# Antibody Fv design against a Thiomicrospira Hpt domain-containing protein

The target is an Hpt domain-containing protein from Thiomicrospira: MSQILDYDNLNMLKDVIGDDLKAILKSFNEITPQLIGQLAQAINQQNAPEVRHHAHTLKGSAANVGAIELPALCYELENMGQAGELKGAEAIFSQIQTSYANLASAVNDYINTEL

The starting Fv, with heavy (HC) and light (LC) chains each numbered sequentially: VH: EVQLVQSGAEVKKPGASVKVSCKASGYTFNDDQLYWVRQAPGQGLEWIGEIILAFGLSNFNEKFKSRATLTVDTSTSTAYLELSSLRSEDTAVYYCAREDYDIYWGQGTLVTVSS VL: DIQMTQSPSSLSASVGDRVTITCKASQNIRKNLAWFQQKPGKAPKGLIRSASIRMSGVPSRFSGSGSGTDFTLTISSLQPEDFATYYCQQHSWFTITFGQGTKVEIK

Here is the predicted structure of the unmutated complex.
């Protein structure tokens, strides 16, 4: 069973913000690759504060659109960045890339079928 | 070390507007999540709205949506709350907060609305 | 809209006591809950994020637990400097909601 996107959360969000939801979901998919790129760069530079910062931003935005898996992965990187201990960050980042690819597809499907 | 420094106390008449500033010290806003909270005398904390810089989006407590404007000047690392059509019930301490790994609060700005 | 209800609204306790404050969300917010401390005349200070993670510099006597709708802040051994009002906060669905606060008085 897919653990990518919480459709009850999205349906609640649709009720709260109405017509704006489509624009927000499109913006999420358009901007998130840039956020992921910033996270990659911070990891490559071993910049733990920036890893913490960008992981936190991605975690919050993903959670807001109803993502289930991606926020948990971002939480791991955020904690690593806070601790200043980035050993293993590349492996978690690779999982983030895969999770986002699946999430982006699910978000597009939701837009096309429900909005 | 991040520090949020807010503008000084304001006294306003009913019907006027107020613009409260919140300046980050020691770093530059980029894709931060920033929100505003107020506290009327003797009351609890009340959320006004947030701005999510990464998406260029603002969300508001419905109570304030028609009267509140949130902006950020990234060149000066300063966030602004503007609240219009002030009433005596808007008398409160207004706080900005920045959410990263931890949550950082400004020192508060007292806005007094009196005839 | 998501409503947050704290219990109790106030309490009195002695130094050294174990203090427990609860927060109930009107719907499932997973672990998207923070706890704050506010002393009179001061801005709120962060204590706990993500329901159970202590923020930087927060003494280990503060702990948080819970997920879904029921959350708890515990102070394992109350200190004189813990006299304050405590708020829970949820941050999900592009909204932020605070509980009404719990005032802790030291005898």
């Amino acid at each position: 069973m897919s653990q990518i996107l919480d459709y009850d959360n999205l349906n609640m969000l649709k009720d709260v913000i109405g017509d704006d939801l489509k624009a927000i979901l499109k913006s999420f998919n358009e901007i998130t690759p840039q956020l992921i790129g910033q996270l990659a760069q911070a990891i490559n530079q071993q910049n733990a504060p920036e890893v913490r910062h960008h992981a936190h931003t991605l975690k919050g935005s993903a959670a807001n659109v109803g993502a289930i898996e991606l926020p948990a992965l971002c939480y791991e990187l955020e904690n690593m960045g806070q601790a200043g201990e980035l050993k293993g960050a590349e492996a978690i980042f690779s999982q983030i890339q895969t999770s986002y690819a699946n999430l982006a597809s699910a978000v597009n499907d939701y837009i096309n079928t429900e909005l | 070390e991040v520090q949020l420094v807010q503008s000084g106390a304001e006294v306003k008449k009913p019907g006027a507007s107020v613009k409260v500033s919140c300046k980050a010290s020691g770093y530059t806003f980029n894709d931060d999540q920033l929100y505003w909270v107020r506290q009327a005398p003797g009351q609890g904390l009340e959320w006004i709205g947030e701005i999510i810089l990464a998406f260029g989006l603002s969300n508001f407590n419905e109570k304030f949506k028609s009267r509140a404007t949130l902006t950020v000047d990234t060149s000066t690392s300063t966030a602004y709350l503007e609240l219009s059509s002030l009433r005596s019930e808007d008398t409160a301490v207004y706080y900005c907060a920045r959410e990263d790994y931890d949550i950082y609060w400004g020192q508060g700005t007292l806005v007094t609305v009196s005839s | 809209d998501i409503q947050m209800t704290q219990s109790p609204s106030s309490l009195s306790a002695s130094v050294g006591d174990r203090v427990t404050i609860t927060c109930k969300a009107s719907q499932n917010i997973r672990k998207n809950l923070a706890w704050f401390q506010q002393k009179p005349g001061k801005a709120p200070k962060g204590l706990i994020r993500s329901a159970s993670i202590r923020m930087s510099g927060v003494p280990s006597r503060f702990s948080g637990s819970g997920s879904g709708t029921d959350f708890t802040l515990t102070i394992s051994s109350l200190q004189p400097e813990d006299f304050a009002t405590y708020y829970c906060q949820q941050h999900s669905w592009f909204t932020i909601t605070f509980g009404q606060g719990t005032k802790v008085e030291i005898k």

All structures and binding effects here are computed predictions, not experimental measurements.

Round 1. The replacements are HC L57F in CDR-H2 and HC Y101T in CDR-H3, on a starting design that cannot be placed reliably on the target. Against that start, they are predicted to give a better binder, which becomes the current lead. HC F57 lies against target I17 and I24, while HC T101 hydrogen-bonds to target R52 and E78 and makes a backbone hydrogen bond with H56. A hydrophobic and a polar anchor plausibly settle the pose together.

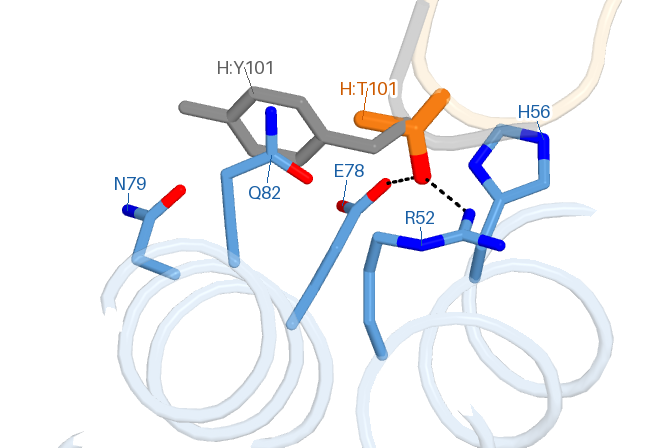
HC Y101T near target R52, H56 and E78, with the old side chain gray, the new one orange and target residues blue. Dashes in these pictures mark polar contacts in a single prediction; the text counts only contacts that most of the models share.

Round 2. LC R30Y replaces a CDR-L1 arginine salt-bridged to target D6, and LC I53S a CDR-L2 isoleucine grazing target Y75. The predicted verdict is greatly improved binding, and both replacements are carried forward. LC Y30 hydrogen-bonds to target D6 and rests on I68, and LC S53 hydrogen-bonds to target Y75. Elsewhere, LC Q27 engages target N9 and LC R49 engages target E78 and N79, though LC W93 leaves target M12. The wider polar network probably contributes.

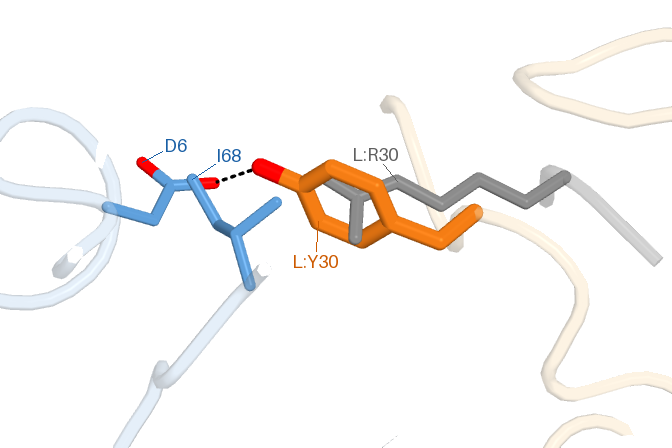
LC R30Y beside target D6 and I68.

Round 3. HC T101Q lengthens the residue bonded to target R52, H56 and E78, and LC N32F enlarges a CDR-L1 residue brushing target A63. Carrying both, the Fv is predicted to bind far worse than the current lead. No reliable pose emerges, so crowding by either larger side chain is only a guess.

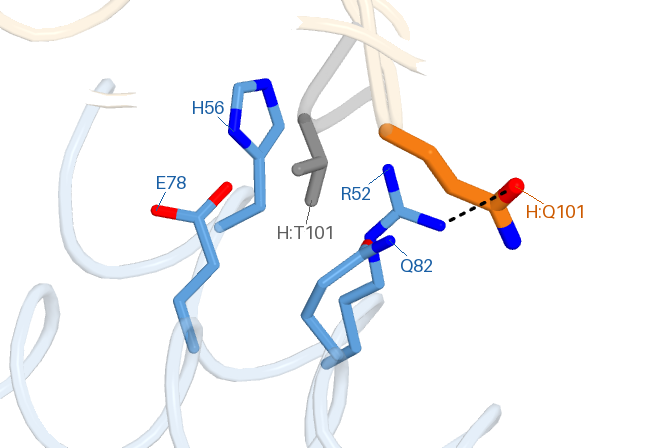
HC T101Q with target R52, H56 and E78.

Round 4. HC F55E replaces a CDR-H2 ring resting on target F28 and S61. LC R49A trims a framework arginine that sits near target K59, salt-bridges to E78 and hydrogen-bonds to N79. Against the current lead, the pair is predicted to leave a much poorer binder. HC E55 hydrogen-bonds to target S61 but loses F28, LC A49 holds no lasting contact, and CDR-H3 loosens from target R52 and H56. Lost aromatic packing and the lost salt bridge could each be costly.

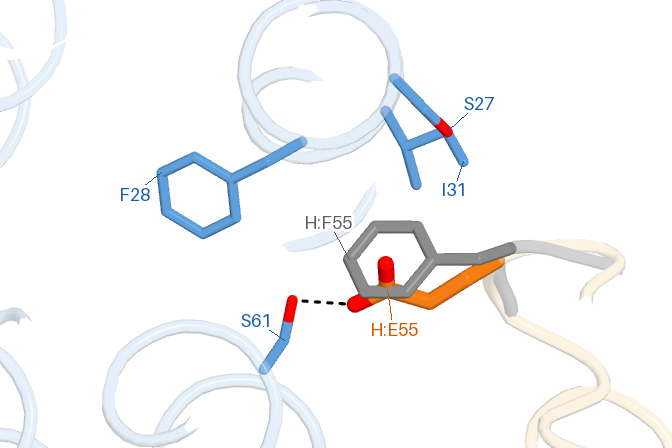
HC F55E near target F28, I31 and S61.

Round 5. LC S92E and F94I both alter CDR-L3, where the serine skims target N64 and the phenylalanine nestles against target I24, N64 and V65. The computed verdict is sharply reduced binding. LC E92 only grazes target N9, and LC I94 meets target L13 and N64 but not I24 or V65. The loop's backbone hydrogen bonds with target N64 vanish, as does the LC S50 bond to target K59, suggesting that the light chain sits less well.

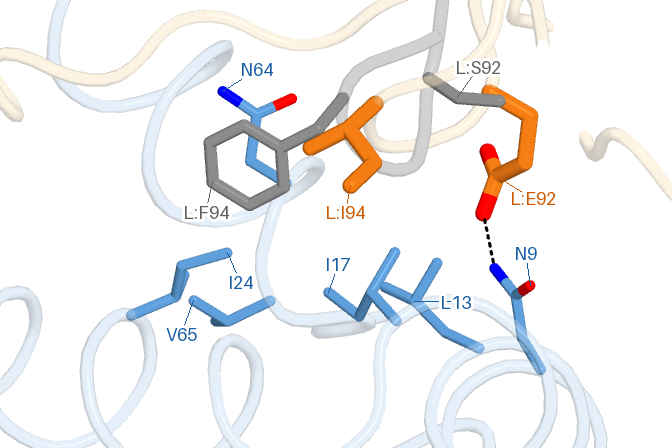
LC S92E and F94I with target N9, L13, I24, N64 and V65.

Round 6. HC E99S and D102S remove CDR-H3 acids that respectively lean on target H56 and brush target Q82. With these serines, predicted binding is severely impaired relative to the current lead. The complex has no dependable arrangement. The modest original contacts hardly explain this, so loop shape or charge may matter.

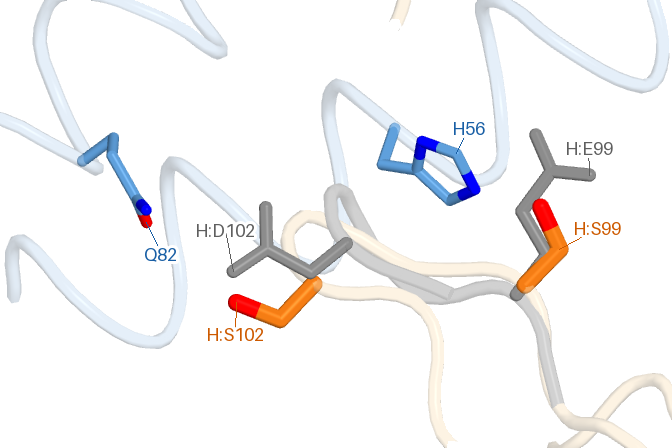
HC E99S and D102S overlaid on the earlier pose, with target H56 and Q82.

Round 7. LC Y30W replaces the tyrosine spanning target D6 and I68, and LC S92N the serine skimming target N64. The pair is expected to make a far poorer binder than the current lead. LC W30 only grazes target D6, and LC N92 target A63. Hydrogen bonds from LC Q27 to target N9 and from CDR-L3 to target N64 disappear. Either the missing tyrosine hydroxyl or a disturbed CDR-L3 could be responsible.

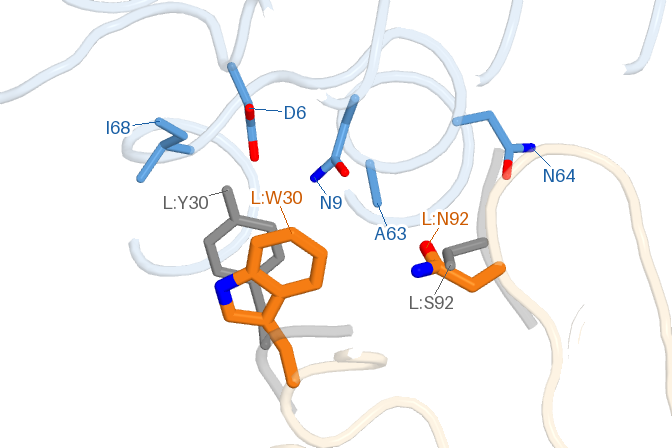
LC Y30W and S92N near target D6, A63, N64 and I68.

Round 8. LC R49K changes the partner of target E78 and N79, and LC S92R the serine beside target N64. The modelled verdict is greatly reduced binding, without a trustworthy pose. Lysine keeps the charge but may lack arginine's reach and hydrogen-bonding geometry, or LC position 92 may not accommodate a long side chain.

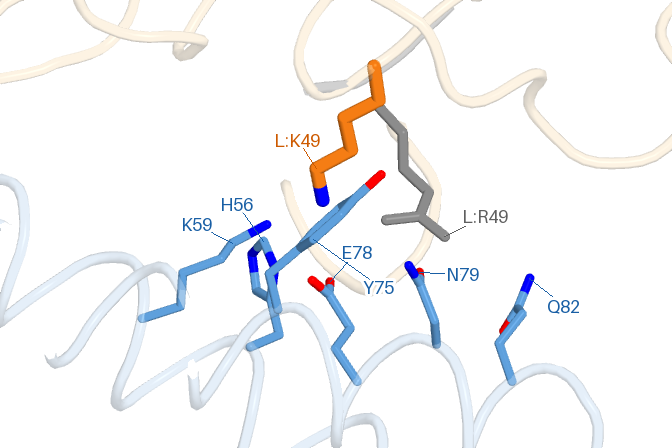
LC R49K overlaid on the earlier pose, with target K59, E78 and N79.

Round 9. LC N32L replaces the asparagine brushing target A63, and LC F94L the ring against target I24, N64 and V65. With both leucines, the Fv falls far below the current lead in predicted binding. It cannot be placed with confidence, so contacts cannot tell us which replacement matters.

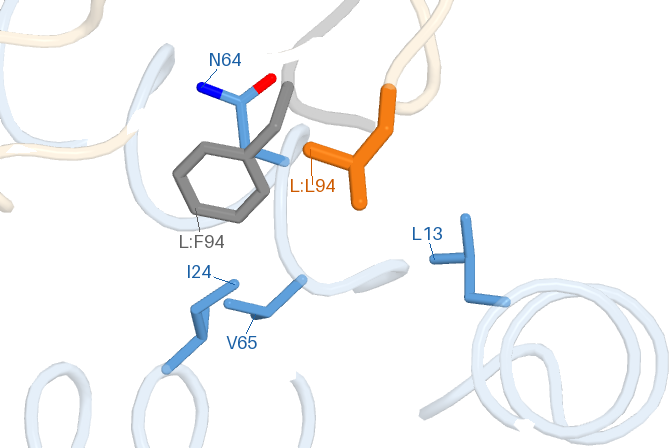
LC F94L with target L13, I24, N64 and V65.

Round 10. HC Y27W and D32N change CDR-H1 residues in marginal contact with target H53. Against the current lead, they are predicted to leave a poorer binder. HC W27 finds no stable partner, HC N32 still grazes target H53, and HC D100 loses its backbone hydrogen bond with target R52. The cost may therefore be indirect, through CDR-H3.

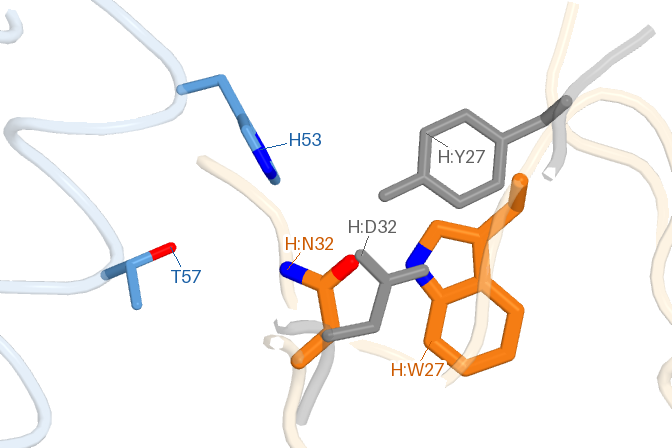
HC Y27W and D32N near target H53 and T57.

Round 11. HC F57M replaces the ring on target I24, and LC S53R the serine hydrogen-bonded to target Y75. The predicted verdict is much weaker binding. HC M57 retains target I24, LC R53 lies along target Y75 and N79, and LC Y30 and W93 close on target D6. However, hydrogen bonds are lost to target Y75, between LC S56 and target Q82, and through the backbone between HC D100 and target R52. Extra packing apparently does not compensate.

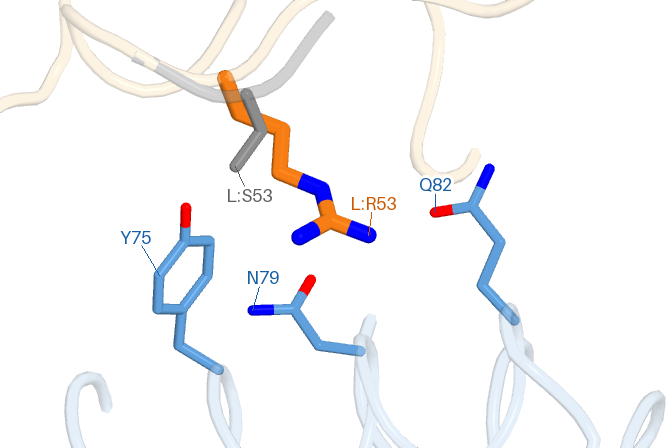
LC S53R beside target Y75, N79 and Q82.

Round 12. LC Q27L replaces a CDR-L1 glutamine hydrogen-bonded to target N9, and LC F94L again replaces the ring against target I24, N64 and V65. Carrying these, the Fv is about unchanged in predicted binding, and the current lead stays. LC L27 rests on target M12. LC L94 contacts target L13, I24 and N64 and keeps its backbone bond with the last, though LC W93 loses its own. Leucine thus seems tolerable here, which casts suspicion on LC N32L in round 9.

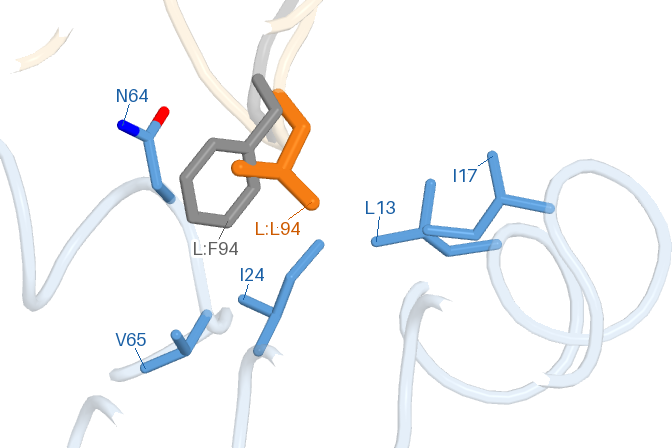
LC F94L among target L13, I17, I24 and N64.

Round 13. HC E99N changes the glutamate leaning on target H56, and LC Y30K the tyrosine contacting target D6 and I68. They are predicted to leave a far poorer binder than the current lead. No convincing pose remains to explain why, although, as in round 6, the acid at HC position 99 is gone.

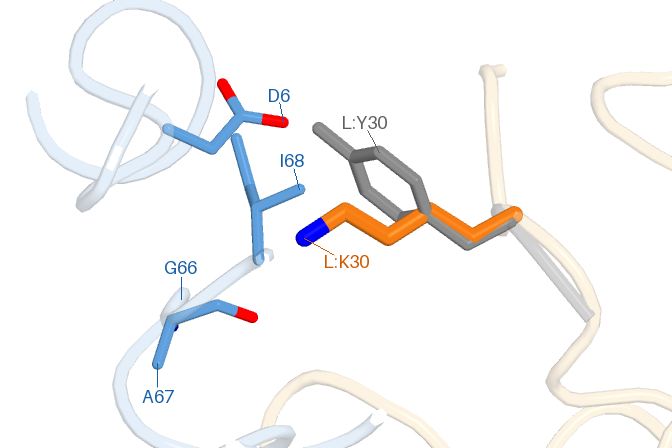
LC Y30K overlaid on the earlier pose, with target D6 and I68.

Round 14. HC Y27V shrinks the residue grazing target H53. LC W93M replaces a CDR-L3 tryptophan that covers target N9 and L13 and has a backbone bond with N64. The computed verdict is essentially unchanged binding, and neither is kept. HC V27 has no persistent contact, LC M93 retains target N9 and N64, and LC Q27 trades target N9 for M12. Neither ring appears essential.

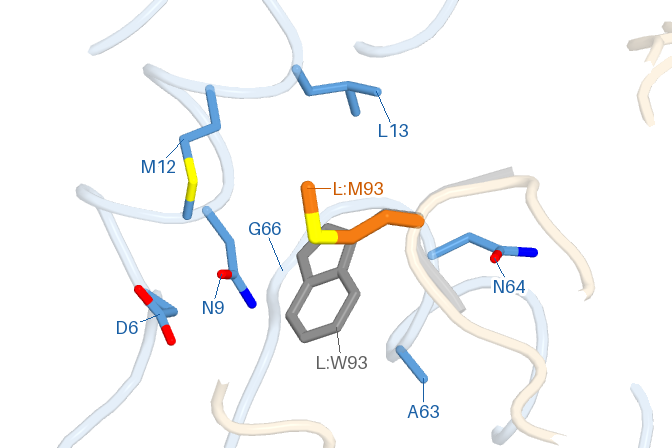
LC W93M near target N9, M12, L13 and N64.

Round 15. HC F55L replaces the ring on target F28 and S61, and HC E99D shortens the acid against target H56. With both, the Fv is improved in predicted binding and becomes the current lead. HC L55 keeps the old partners and adds target I31, HC D99 hydrogen-bonds with target H56 through side chain and backbone, and HC F57 regains target I17. Better hydrophobic fit and a better-placed carboxylate may both help, but their effects cannot be separated.

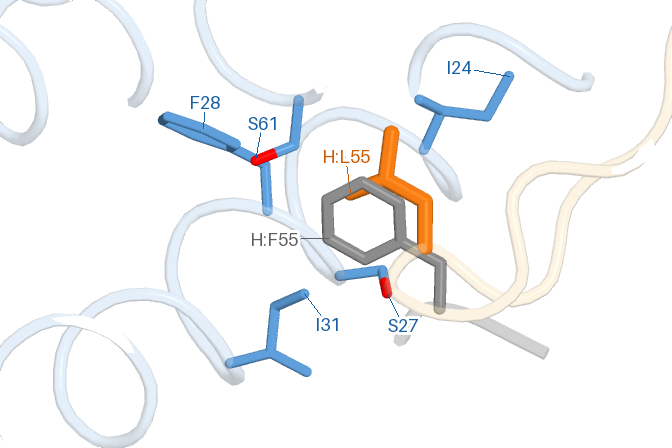
HC F55L with target F28, I31 and S61.

Round 16. HC L55I changes the leucine against target F28, I31 and S61, and LC S56F a CDR-L2 serine hydrogen-bonded to target Q82. Against the current lead, the pair is predicted to give a much poorer binder. HC I55 keeps only target I31, and LC F56 makes no sustained contact. Branching nearer the backbone may spoil the hydrophobic fit, while phenylalanine cannot supply serine's hydroxyl.

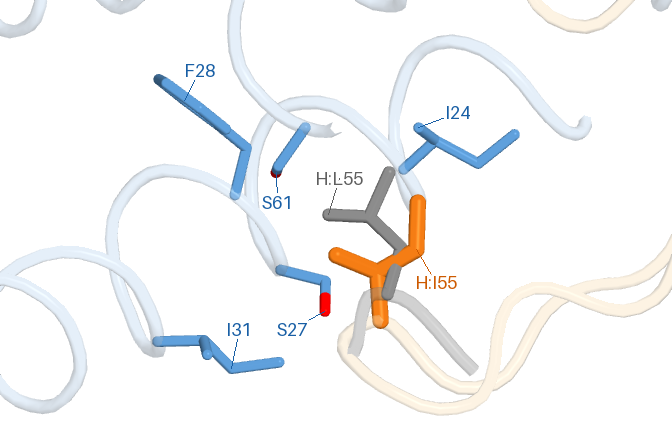
HC L55I with target F28, I31 and S61.

Round 17. HC D100E lengthens a CDR-H3 acid bonded to target R52 and H53, and LC W93F shrinks the ring on target N9. The modelled verdict is reduced binding. HC E100 keeps the salt bridge to target R52 and the hydrogen bond to H53, but loses the backbone bond with R52. LC F93 adds target G66 and a backbone bond with N64, and LC R49 reaches target Q82. The CDR-H3 loss may outweigh these gains.

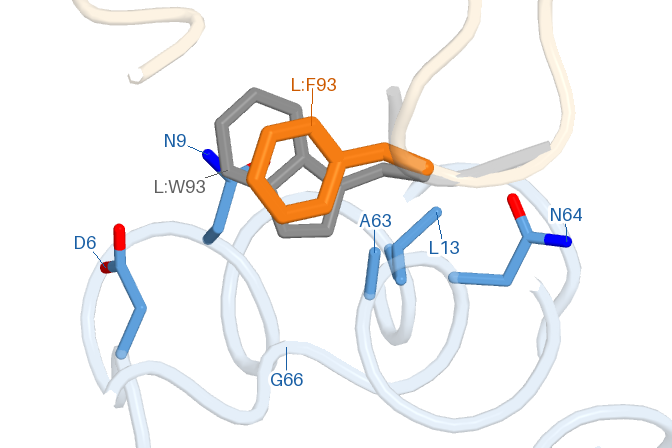
LC W93F near target N9, N64 and G66.

The best design is that of round 15, carrying HC F55L, L57F, E99D and Y101T with LC R30Y and I53S. Its interface is confidently modelled, and it is predicted to bind far better than the start: VH: EVQLVQSGAEVKKPGASVKVSCKASGYTFNDDQLYWVRQAPGQGLEWIGEIILALGFSNFNEKFKSRATLTVDTSTSTAYLELSSLRSEDTAVYYCARDDTDIYWGQGTLVTVSS VL: DIQMTQSPSSLSASVGDRVTITCKASQNIYKNLAWFQQKPGKAPKGLIRSASSRMSGVPSRFSGSGSGTDFTLTISSLQPEDFATYYCQQHSWFTITFGQGTKVEIK

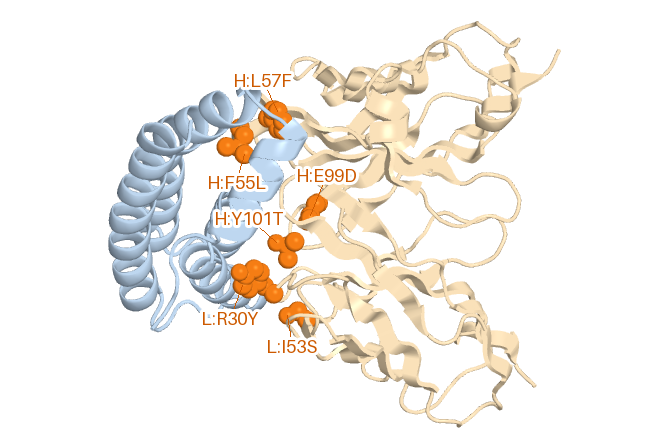
The final complex, with the target pale blue, the binder pale orange and side chains that differ from the start as orange spheres.

The predictions favor compact polar residues in CDR-H3, with HC D99, D100 and T101 bonding to target R52, H53, H56 and E78. They favor hydrophobic side chains over target L13, I17, I24, F28 and I31, supplied by HC L55, HC F57 and phenylalanine, or perhaps leucine, at LC 94, which also has a backbone bond with target N64. The favored light chain offers Y30 to target D6 and I68, R49 to target E78 and N79, and small hydroxyls at 50, 53 and 56 to target K59, Y75 and Q82. HC 27, LC 27 and LC 93 look more permissive.

Because the replacements come in pairs, individual blame is tentative. Still, the predictions argue against enlarging LC S92 or the CDR-L2 serines, making LC N32 hydrophobic, replacing LC R49, putting charge or beta-branching at HC 55, and neutralizing the CDR-H3 acids or lengthening that loop's contact side chains.